# Substitutions in an antibody Fv directed at a phenylacetic acid degradation-like protein

The target, a phenylacetic acid degradation-like protein from Actinomycetota: MLSEPPAATGDGVHILNQLGYRDLVEDDERLVMEMDNRPDLTNVRGALQGGLLATLIDIAAGRLAGRHVGPGQDVTTADMTVHFLAPVVVGPARAEATILRAGRRLIVTSVDVTDVGRDRLAARSTLSFAVLDPR

The starting Fv: VH: EVQLVESGGGLVQPGGSLRLSCAASGFDSDNGFTHWVRQAPGKGLEWVARILAFTDSKNYADSVKGRFTISADTSKNTAYLQMNSLRAEDTAVYYCARNGHHDENQLSLYWGQGTLVTVSS VL: DIQMTQSPSSLSASVGDRVTITCRASQDIGSNVAWYQQKPGKAPKLLIYSASNLSSGVPSRFSGSGSGTDFTLTISSLQPEDFATYYCQQKFSYASTFGQGTKVEIK

Co-folded model of the target and the binder:
Amino acid sequence: MLSEPPAATGDGVHILNQLGYRDLVEDDERLVMEMDNRPDLTNVRGALQGGLLATLIDIAAGRLAGRHVGPGQDVTTADMTVHFLAPVVVGPARAEATILRAGRRLIVTSVDVTDVGRDRLAARSTLSFAVLDPR
Amino acid sequence: EVQLVESGGGLVQPGGSLRLSCAASGFDSDNGFTHWVRQAPGKGLEWVARILAFTDSKNYADSVKGRFTISADTSKNTAYLQMNSLRAEDTAVYYCARNGHHDENQLSLYWGQGTLVTVSS
Amino acid sequence: DIQMTQSPSSLSASVGDRVTITCRASQDIGSNVAWYQQKPGKAPKLLIYSASNLSSGVPSRFSGSGSGTDFTLTISSLQPEDFATYYCQQKFSYASTFGQGTKVEIK
Repeated sequence: MLSEPPAATGDGVHILNQLGYRDLVEDDERLVMEMDNRPDLTNVRGALQGGLLATLIDIAAGRLAGRHVGPGQDVTTADMTVHFLAPVVVGPARAEATILRAGRRLIVTSVDVTDVGRDRLAARSTLSFAVLDPR
Repeated sequence: EVQLVESGGGLVQPGGSLRLSCAASGFDSDNGFTHWVRQAPGKGLEWVARILAFTDSKNYADSVKGRFTISADTSKNTAYLQMNSLRAEDTAVYYCARNGHHDENQLSLYWGQGTLVTVSS
Repeated sequence: DIQMTQSPSSLSASVGDRVTITCRASQDIGSNVAWYQQKPGKAPKLLIYSASNLSSGVPSRFSGSGSGTDFTLTISSLQPEDFATYYCQQKFSYASTFGQGTKVEIK
């Protein structure tokens, strides 16, 4: 996934912008984002959909990884492993991304997701990003 | 039965050090945060620090950054607060608090009884 | 840091009264608010989490509402055991600041 948010689609509203995520912290070492546990984002048991958690994870990690490339370079997601440890049933889901390694051609990140209302770790993940040269 | 017990409080001179312990028993999950919260005499509550022992993720209040260190020993079910360079304004009752249950429908937060730290000449 | 301003600082009420305590955050914090009860010489007790959810074992006369910057704790019919100090706490940032407290006293 590229580090910049995608442009809006044909109706002027991109689906990622509709998820209602928000930034809390962003620096060179970590990035923290949240997504509310809205009823339209949950499964039948009231837990936030796992795929949407993975989307939040990828956005947070990709933006952080993008801070570690040179001018004109970008990143794309090479792989993602997510371990779902507990459901997010109260929320918000808070993703905290950190750098594990920022190499010249490969950036590895870790992302933990907390159910803030439950004060519990909900997911733990590792992502790698390939560094793309300018076109 | 769920219980948190703080220990390690006492009287110390400014510039001194103390280590507080928060011994946990009866908890059925290690993926929750342990917090330290303090209360100066006659004052309100002040959050101090938190740790998630499973990941060793830690955060501190600005008033204690660089002087206090939170840690955990999962083999002893114990969290610690190492307090260095103590100041008179650190005088307080120190509580630990932790989410203790897998009751997914209701949050239960448990607090210890507190341990008094007095920083005085 | 996010400031939490509680109102009132104290109030006097009788058993059976409806009591309302408010808390204002210095920025939008969504629903990231908890409410606590504390009696003298005792540890705080969690009443409400995530602005409106009742903690385990807390009587239903307690309720919470609000989102964004303005939050309310309500006790629908005050009981003798409810005379205490109440705190709100934001959990939006890592520096999880508390309000200054509201002391509820017997009239």

The site centres on target residues V116 to L121, with R124, L85, V90 to R94 and the strands bearing L24 and E34 nearby. It mixes charged side chains with hydrophobic ones. Binder residues are labelled VH or VL and numbered sequentially along each chain; unlabelled residues belong to the target.

All structures and outcomes here are computed predictions, untested by experiment. Each variant is built on and compared with the working design, the best so far.

## Variant 1

What VH L52->G, VH L107->K and VL F92->L produce is much weaker predicted binding. The original residues pack on L121, R118 and L24, respectively, but the variant has no reliable pose. Glycine removes a hydrophobic side chain and lysine brings positive charge toward R118; either could be costly.

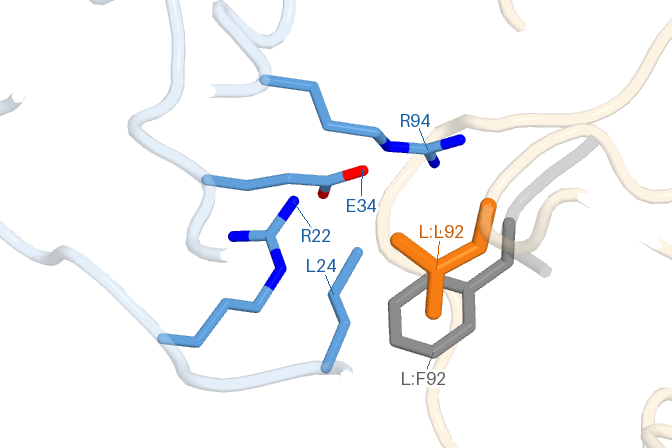
VL F92->L, overlaid on the earlier pose near L24 and R94, with the old side chain gray, the new one orange and target residues blue. Only one of the repeated predictions is pictured each time, with dashes for its possible hydrogen bonds; the discussion ignores those that don't recur across predictions.

## Variant 2

With VH T55->S and VL F92->I introduced, predicted affinity falls. VH T55 rests against R124, while VL F92 covers L24 and hydrogen-bonds to R94 through its backbone. Both replacements offer less packing surface, a plausible cause, though the new contacts are uncertain.

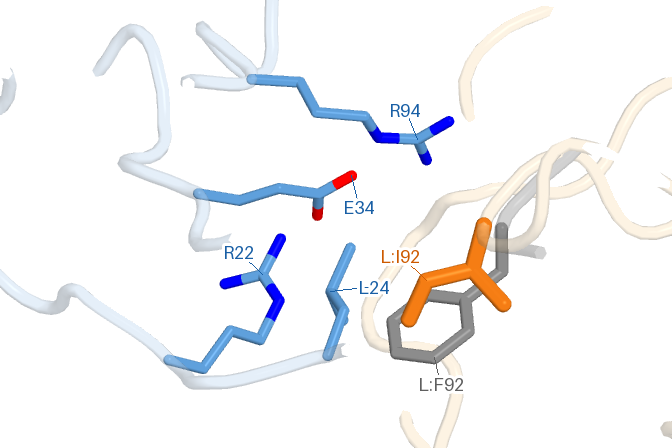
VL F92->I beside L24 and R94.

## Variant 3

Predicted binding after VL N32->V and VL Y49->H is on par with that of the working design, which is retained. Histidine packs on V90 as tyrosine does, and valine, like asparagine, only grazes the target. The backbone hydrogen bond from VL K91 to R94 disappears without evident cost.

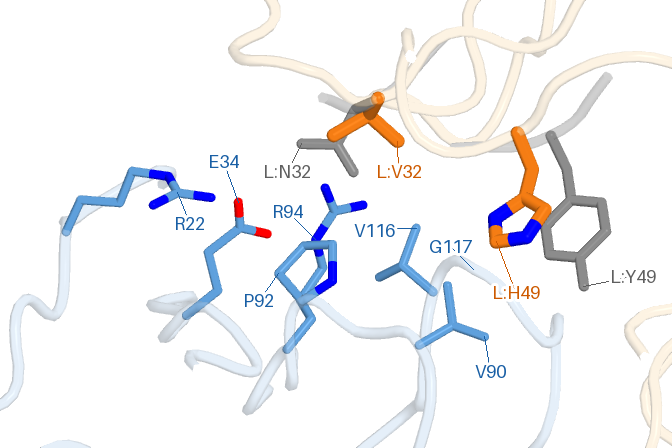
VL N32->V and VL Y49->H near V90, P92 and V116.

## Variant 4

Against the working design, the variant with VH F33->V and VH L107->M is predicted to bind far more weakly. The original side chains lie against D119 and R118, on the site's central segment. Losing the ring or adding methionine's flexibility may loosen this fit, but no dependable structure shows which.

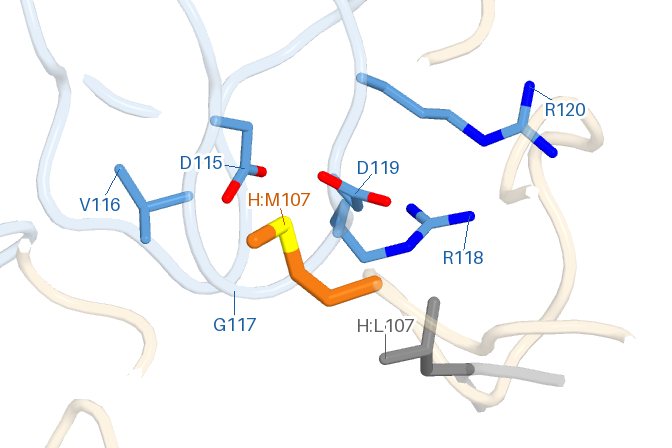
VH L107->M, overlaid on the earlier pose near R118 and D119.

## Variant 5

VH N99->H, VL N32->S and VL Y49->R produce much weaker predicted binding. The variant's placement is unresolved. Histidine may be unable to reproduce the hydrogen bond from VH N99 to the R118 backbone, and arginine puts a charge where VL Y49 meets hydrophobic V90.

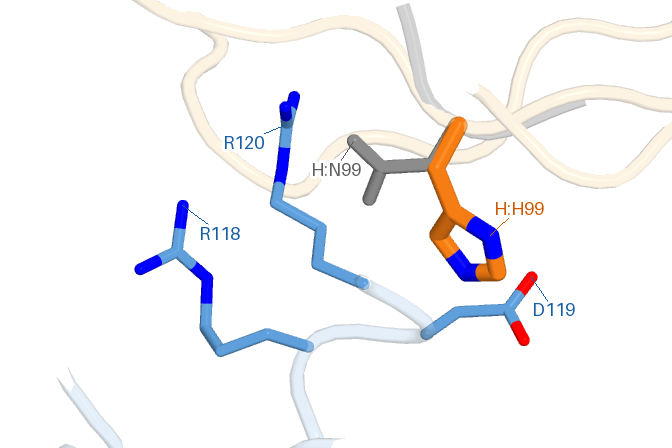
VH N99->H, overlaid on the earlier pose near R118 to R120.

## Variant 6

With VH L52->Y and VH L107->G introduced, predicted affinity drops sharply, and no clear binding mode remains. Tyrosine may crowd L121, where leucine packs, while glycine has no side chain to lay against R118.

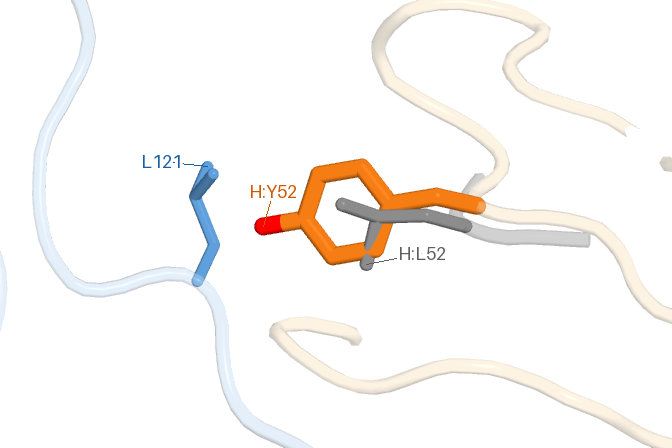
VH L52->Y, overlaid on the earlier pose beside L121.

## Variant 7

Predicted binding after VH F33->P, VH S57->G and VL N32->L is far worse than that of the working design. Of the original residues, only VH F33 makes a firm contact, with D119. Proline removes both its ring and its backbone NH, making that substitution a likely suspect, although the new pose is uncertain.

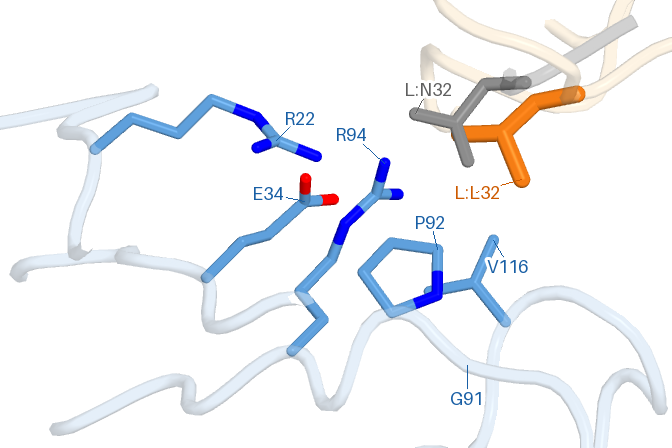
VL N32->L near E34, P92 and R94.

## Variant 8

The variant with VH N99->D and VL S50->D is expected to bind more weakly than the working design. Acids might seem suited to an arginine-rich site, but VH N99 bonds to the backbone of R118, and aspartate lacks its amide donor. VL S50 skims uncharged V90, G91 and G117, which offer an acid no counter-charge. These explanations remain tentative without a settled pose.

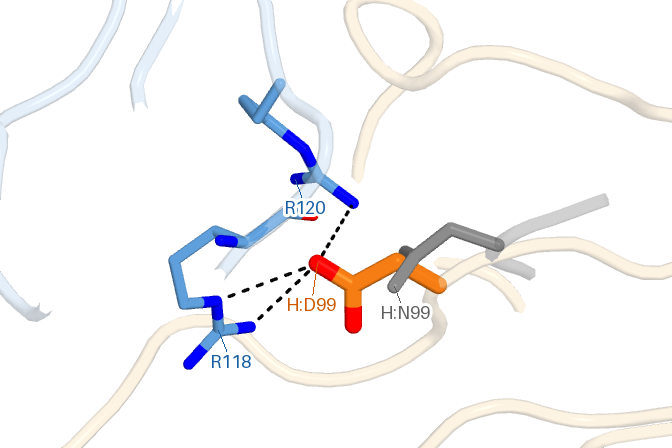
VH N99->D near R118 and R120.

## Variant 9

VH N31->Y, VH N99->W and VH E104->D yield weaker predicted binding. The original residues hydrogen-bond to R120, L121 and the R118 backbone, and VH E104 forms a salt bridge with R118. Bulky rings and a shorter acid could upset this network; the variant cannot be placed reliably.

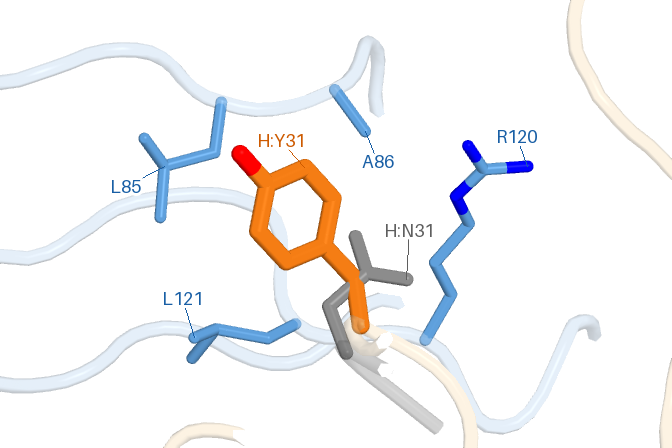
VH N31->Y near L85, R120 and L121.

## Variant 10

With VH N31->L, VH Q106->S and VL G30->N introduced, predicted affinity rises, and this becomes the working design. VH L31 trades asparagine's side-chain hydrogen bonds for packing on L85 and R120, while preserving the backbone pairing with L121. VL N30 reaches R22 and hydrogen-bonds to D36, where glycine has no steady contact.

VH F54 also gains packing on R124, while VH 106 has no steady contact before or after. The added packing and the new hydrogen bond may both contribute.

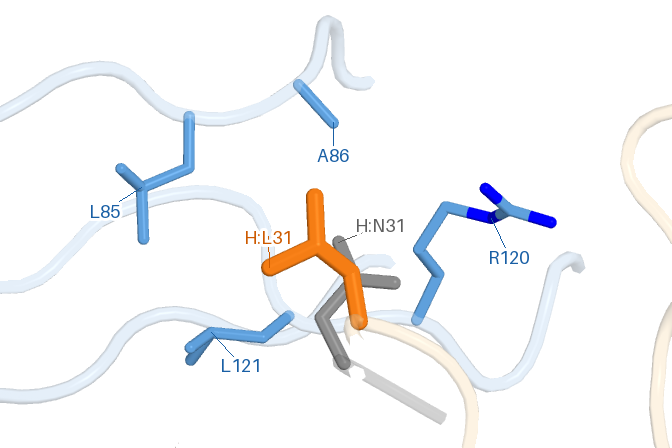
VH N31->L near L85, R120 and L121.

## Variant 11

Predicted binding after VH L31->D, VH F33->W and VH H101->D is far worse than that of the working design, with no trustworthy pose. Aspartate at VH 31 places charge by hydrophobic L85, and tryptophan may be too large where VH F33 packs and pairs backbones with D119. VH H101 only brushes R118 and R120, so it has little contact to lose.

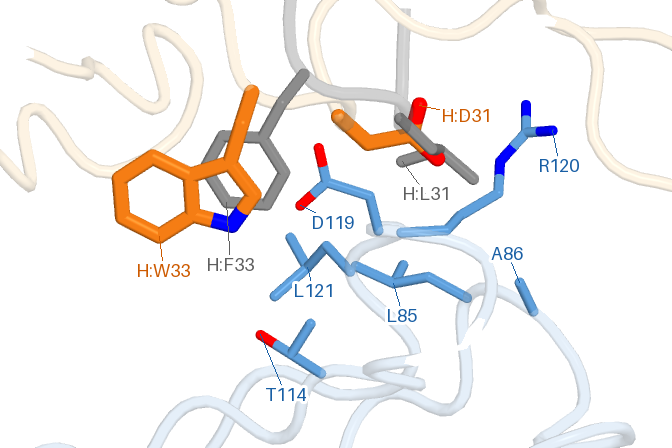
VH L31->D and VH F33->W near L85, D119 and R120.

## Variant 12

The variant with VH G32->H and VL N32->Q is predicted to bind more tightly and becomes the working design. Both positions go from glancing to definite contact. VH H32 packs on R120, while VL Q32 hydrogen-bonds to E34 and R94 and packs on P92. Glutamine's extra methylene probably brings its amide, both a donor and an acceptor, within reach of these oppositely charged partners.

Elsewhere, VH E104 gains a backbone hydrogen bond to R118, while VH N99 loses its bond and VH H35 its packing on D119.

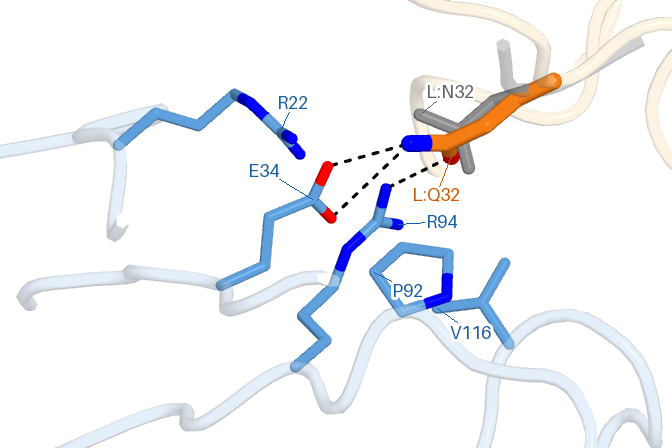
VL N32->Q near E34, P92 and R94.

## Variant 13

VH L31->S, VH F33->Y and VH T55->P produce much weaker predicted binding and an ill-defined complex. Serine is too small to copy leucine's packing, now on L85 and L121. Tyrosine adds a hydroxyl to the ring that meets D119, and proline may distort the loop at R124. Their effects cannot be separated.

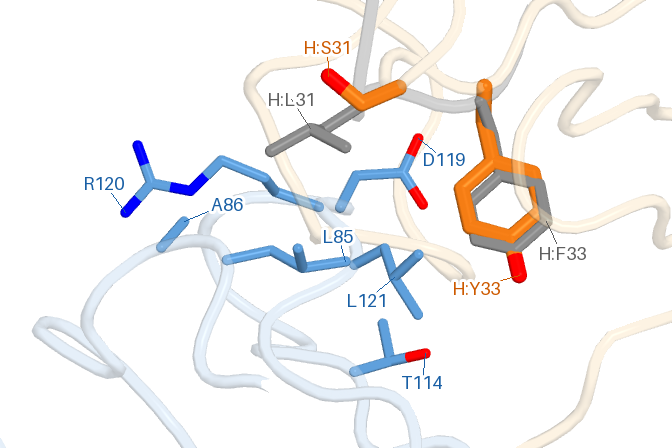
VH L31->S and VH F33->Y, overlaid on the earlier pose near L85, D119 and L121.

## Variant 14

With VH F33->I and VH F54->L introduced, predicted affinity falls steeply. VH F33 lies against D119, and VH F54 spans L85, L121 and R124. Both replacements remain hydrophobic, which suggests that ring shape or size matters, though no reliable pose confirms it.

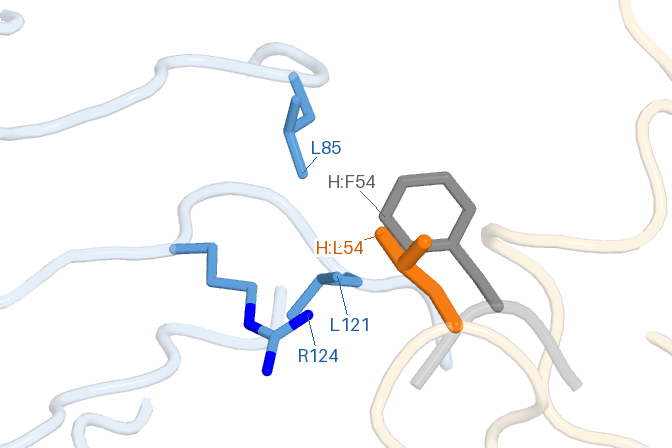
VH F54->L near L85, L121 and R124.

## Variant 15

Predicted binding after VH H101->D and VH L107->I is better than that of the working design, and both substitutions are carried forward. Where histidine hardly reaches the target, VH D101 packs on R120 and forms a salt bridge with it. Isoleucine maintains the packing on R118, and VH N99 regains its hydrogen bond to that residue's backbone.

Charge pairing is a plausible source of the gain. The same aspartate appears in variant 11, whose loss may therefore reflect its other substitutions or its different background.

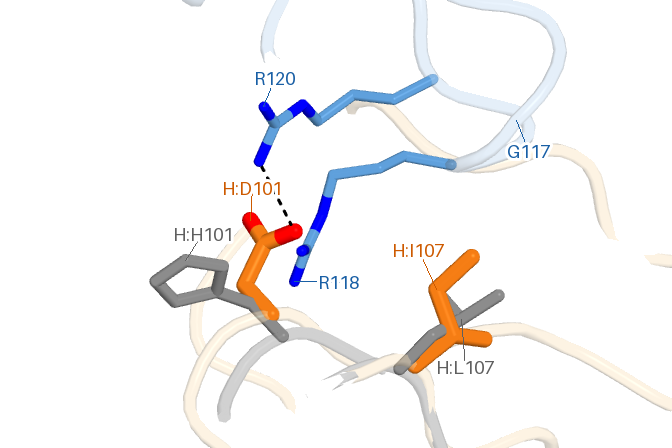
VH H101->D and VH L107->I near R118 and R120.

## Variant 16

Compared with the working design, the variant with VH L52->F and VL N30->Q is predicted to bind far more weakly, and its pose is uncertain. VL N30 by now only skims R22, E34 and D36, whereas VH L52 packs on L121. Glycine, tyrosine and phenylalanine at VH 52 all accompany large losses, hinting that leucine's size suits this spot, though none is tested alone.

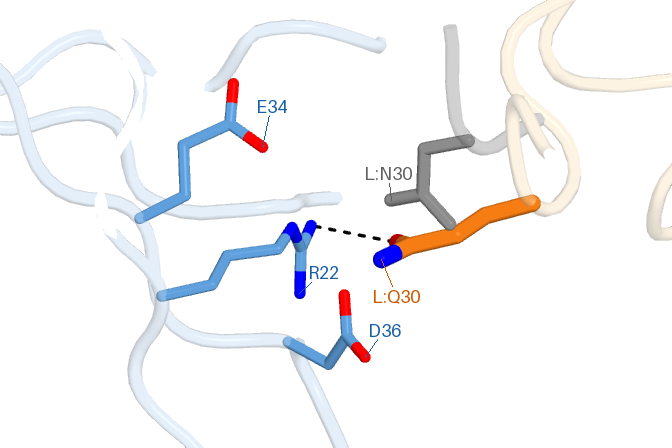
VL N30->Q near R22, E34 and D36.

## The resulting design

The best design overall is variant 15: VH: EVQLVESGGGLVQPGGSLRLSCAASGFDSDLHFTHWVRQAPGKGLEWVARILAFTDSKNYADSVKGRFTISADTSKNTAYLQMNSLRAEDTAVYYCARNGDHDENSISLYWGQGTLVTVSS VL: DIQMTQSPSSLSASVGDRVTITCRASQDINSQVAWYQQKPGKAPKLLIYSASNLSSGVPSRFSGSGSGTDFTLTISSLQPEDFATYYCQQKFSYASTFGQGTKVEIK

It carries VH N31->L, G32->H, H101->D, Q106->S and L107->I, together with VL G30->N and N32->Q. Its modelled interface is well defined, and its predicted binding is far better than that of the starting Fv.

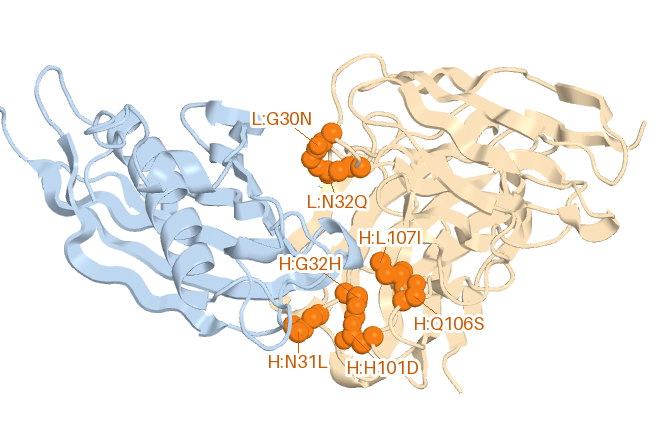
The final complex, with the target pale blue, the binder pale orange and side chains that differ from the start as orange spheres.

## What the target asks of a binder

The predictions favor a close fit along R118 to L121, with backbone pairing from VH 31 to L121 and from VH 33 to D119. Leucines at VH 31 and 52 and phenylalanine at VH 54 cover the L85 and L121 patch, with VH T55 against R124. D119 takes VH F33 and a hydrogen bond from VH H35. R120 suits histidine at VH 32 and an acid at VH 101, while R118 suits a small amide at VH 99 and a branched aliphatic side chain at VH 107.

On the VL side, the favored residues are glutamine at 32 for E34 and R94, a ring at 49 for V90, and phenylalanine at 92 for L24.

The predictions discourage replacing VH F33, L52 or N99, shrinking the phenylalanines at VH 54 and VL 92, and adding charge beside hydrophobic or backbone partners. Because every variant combines substitutions, these preferences are inferences from patterns, not isolated effects.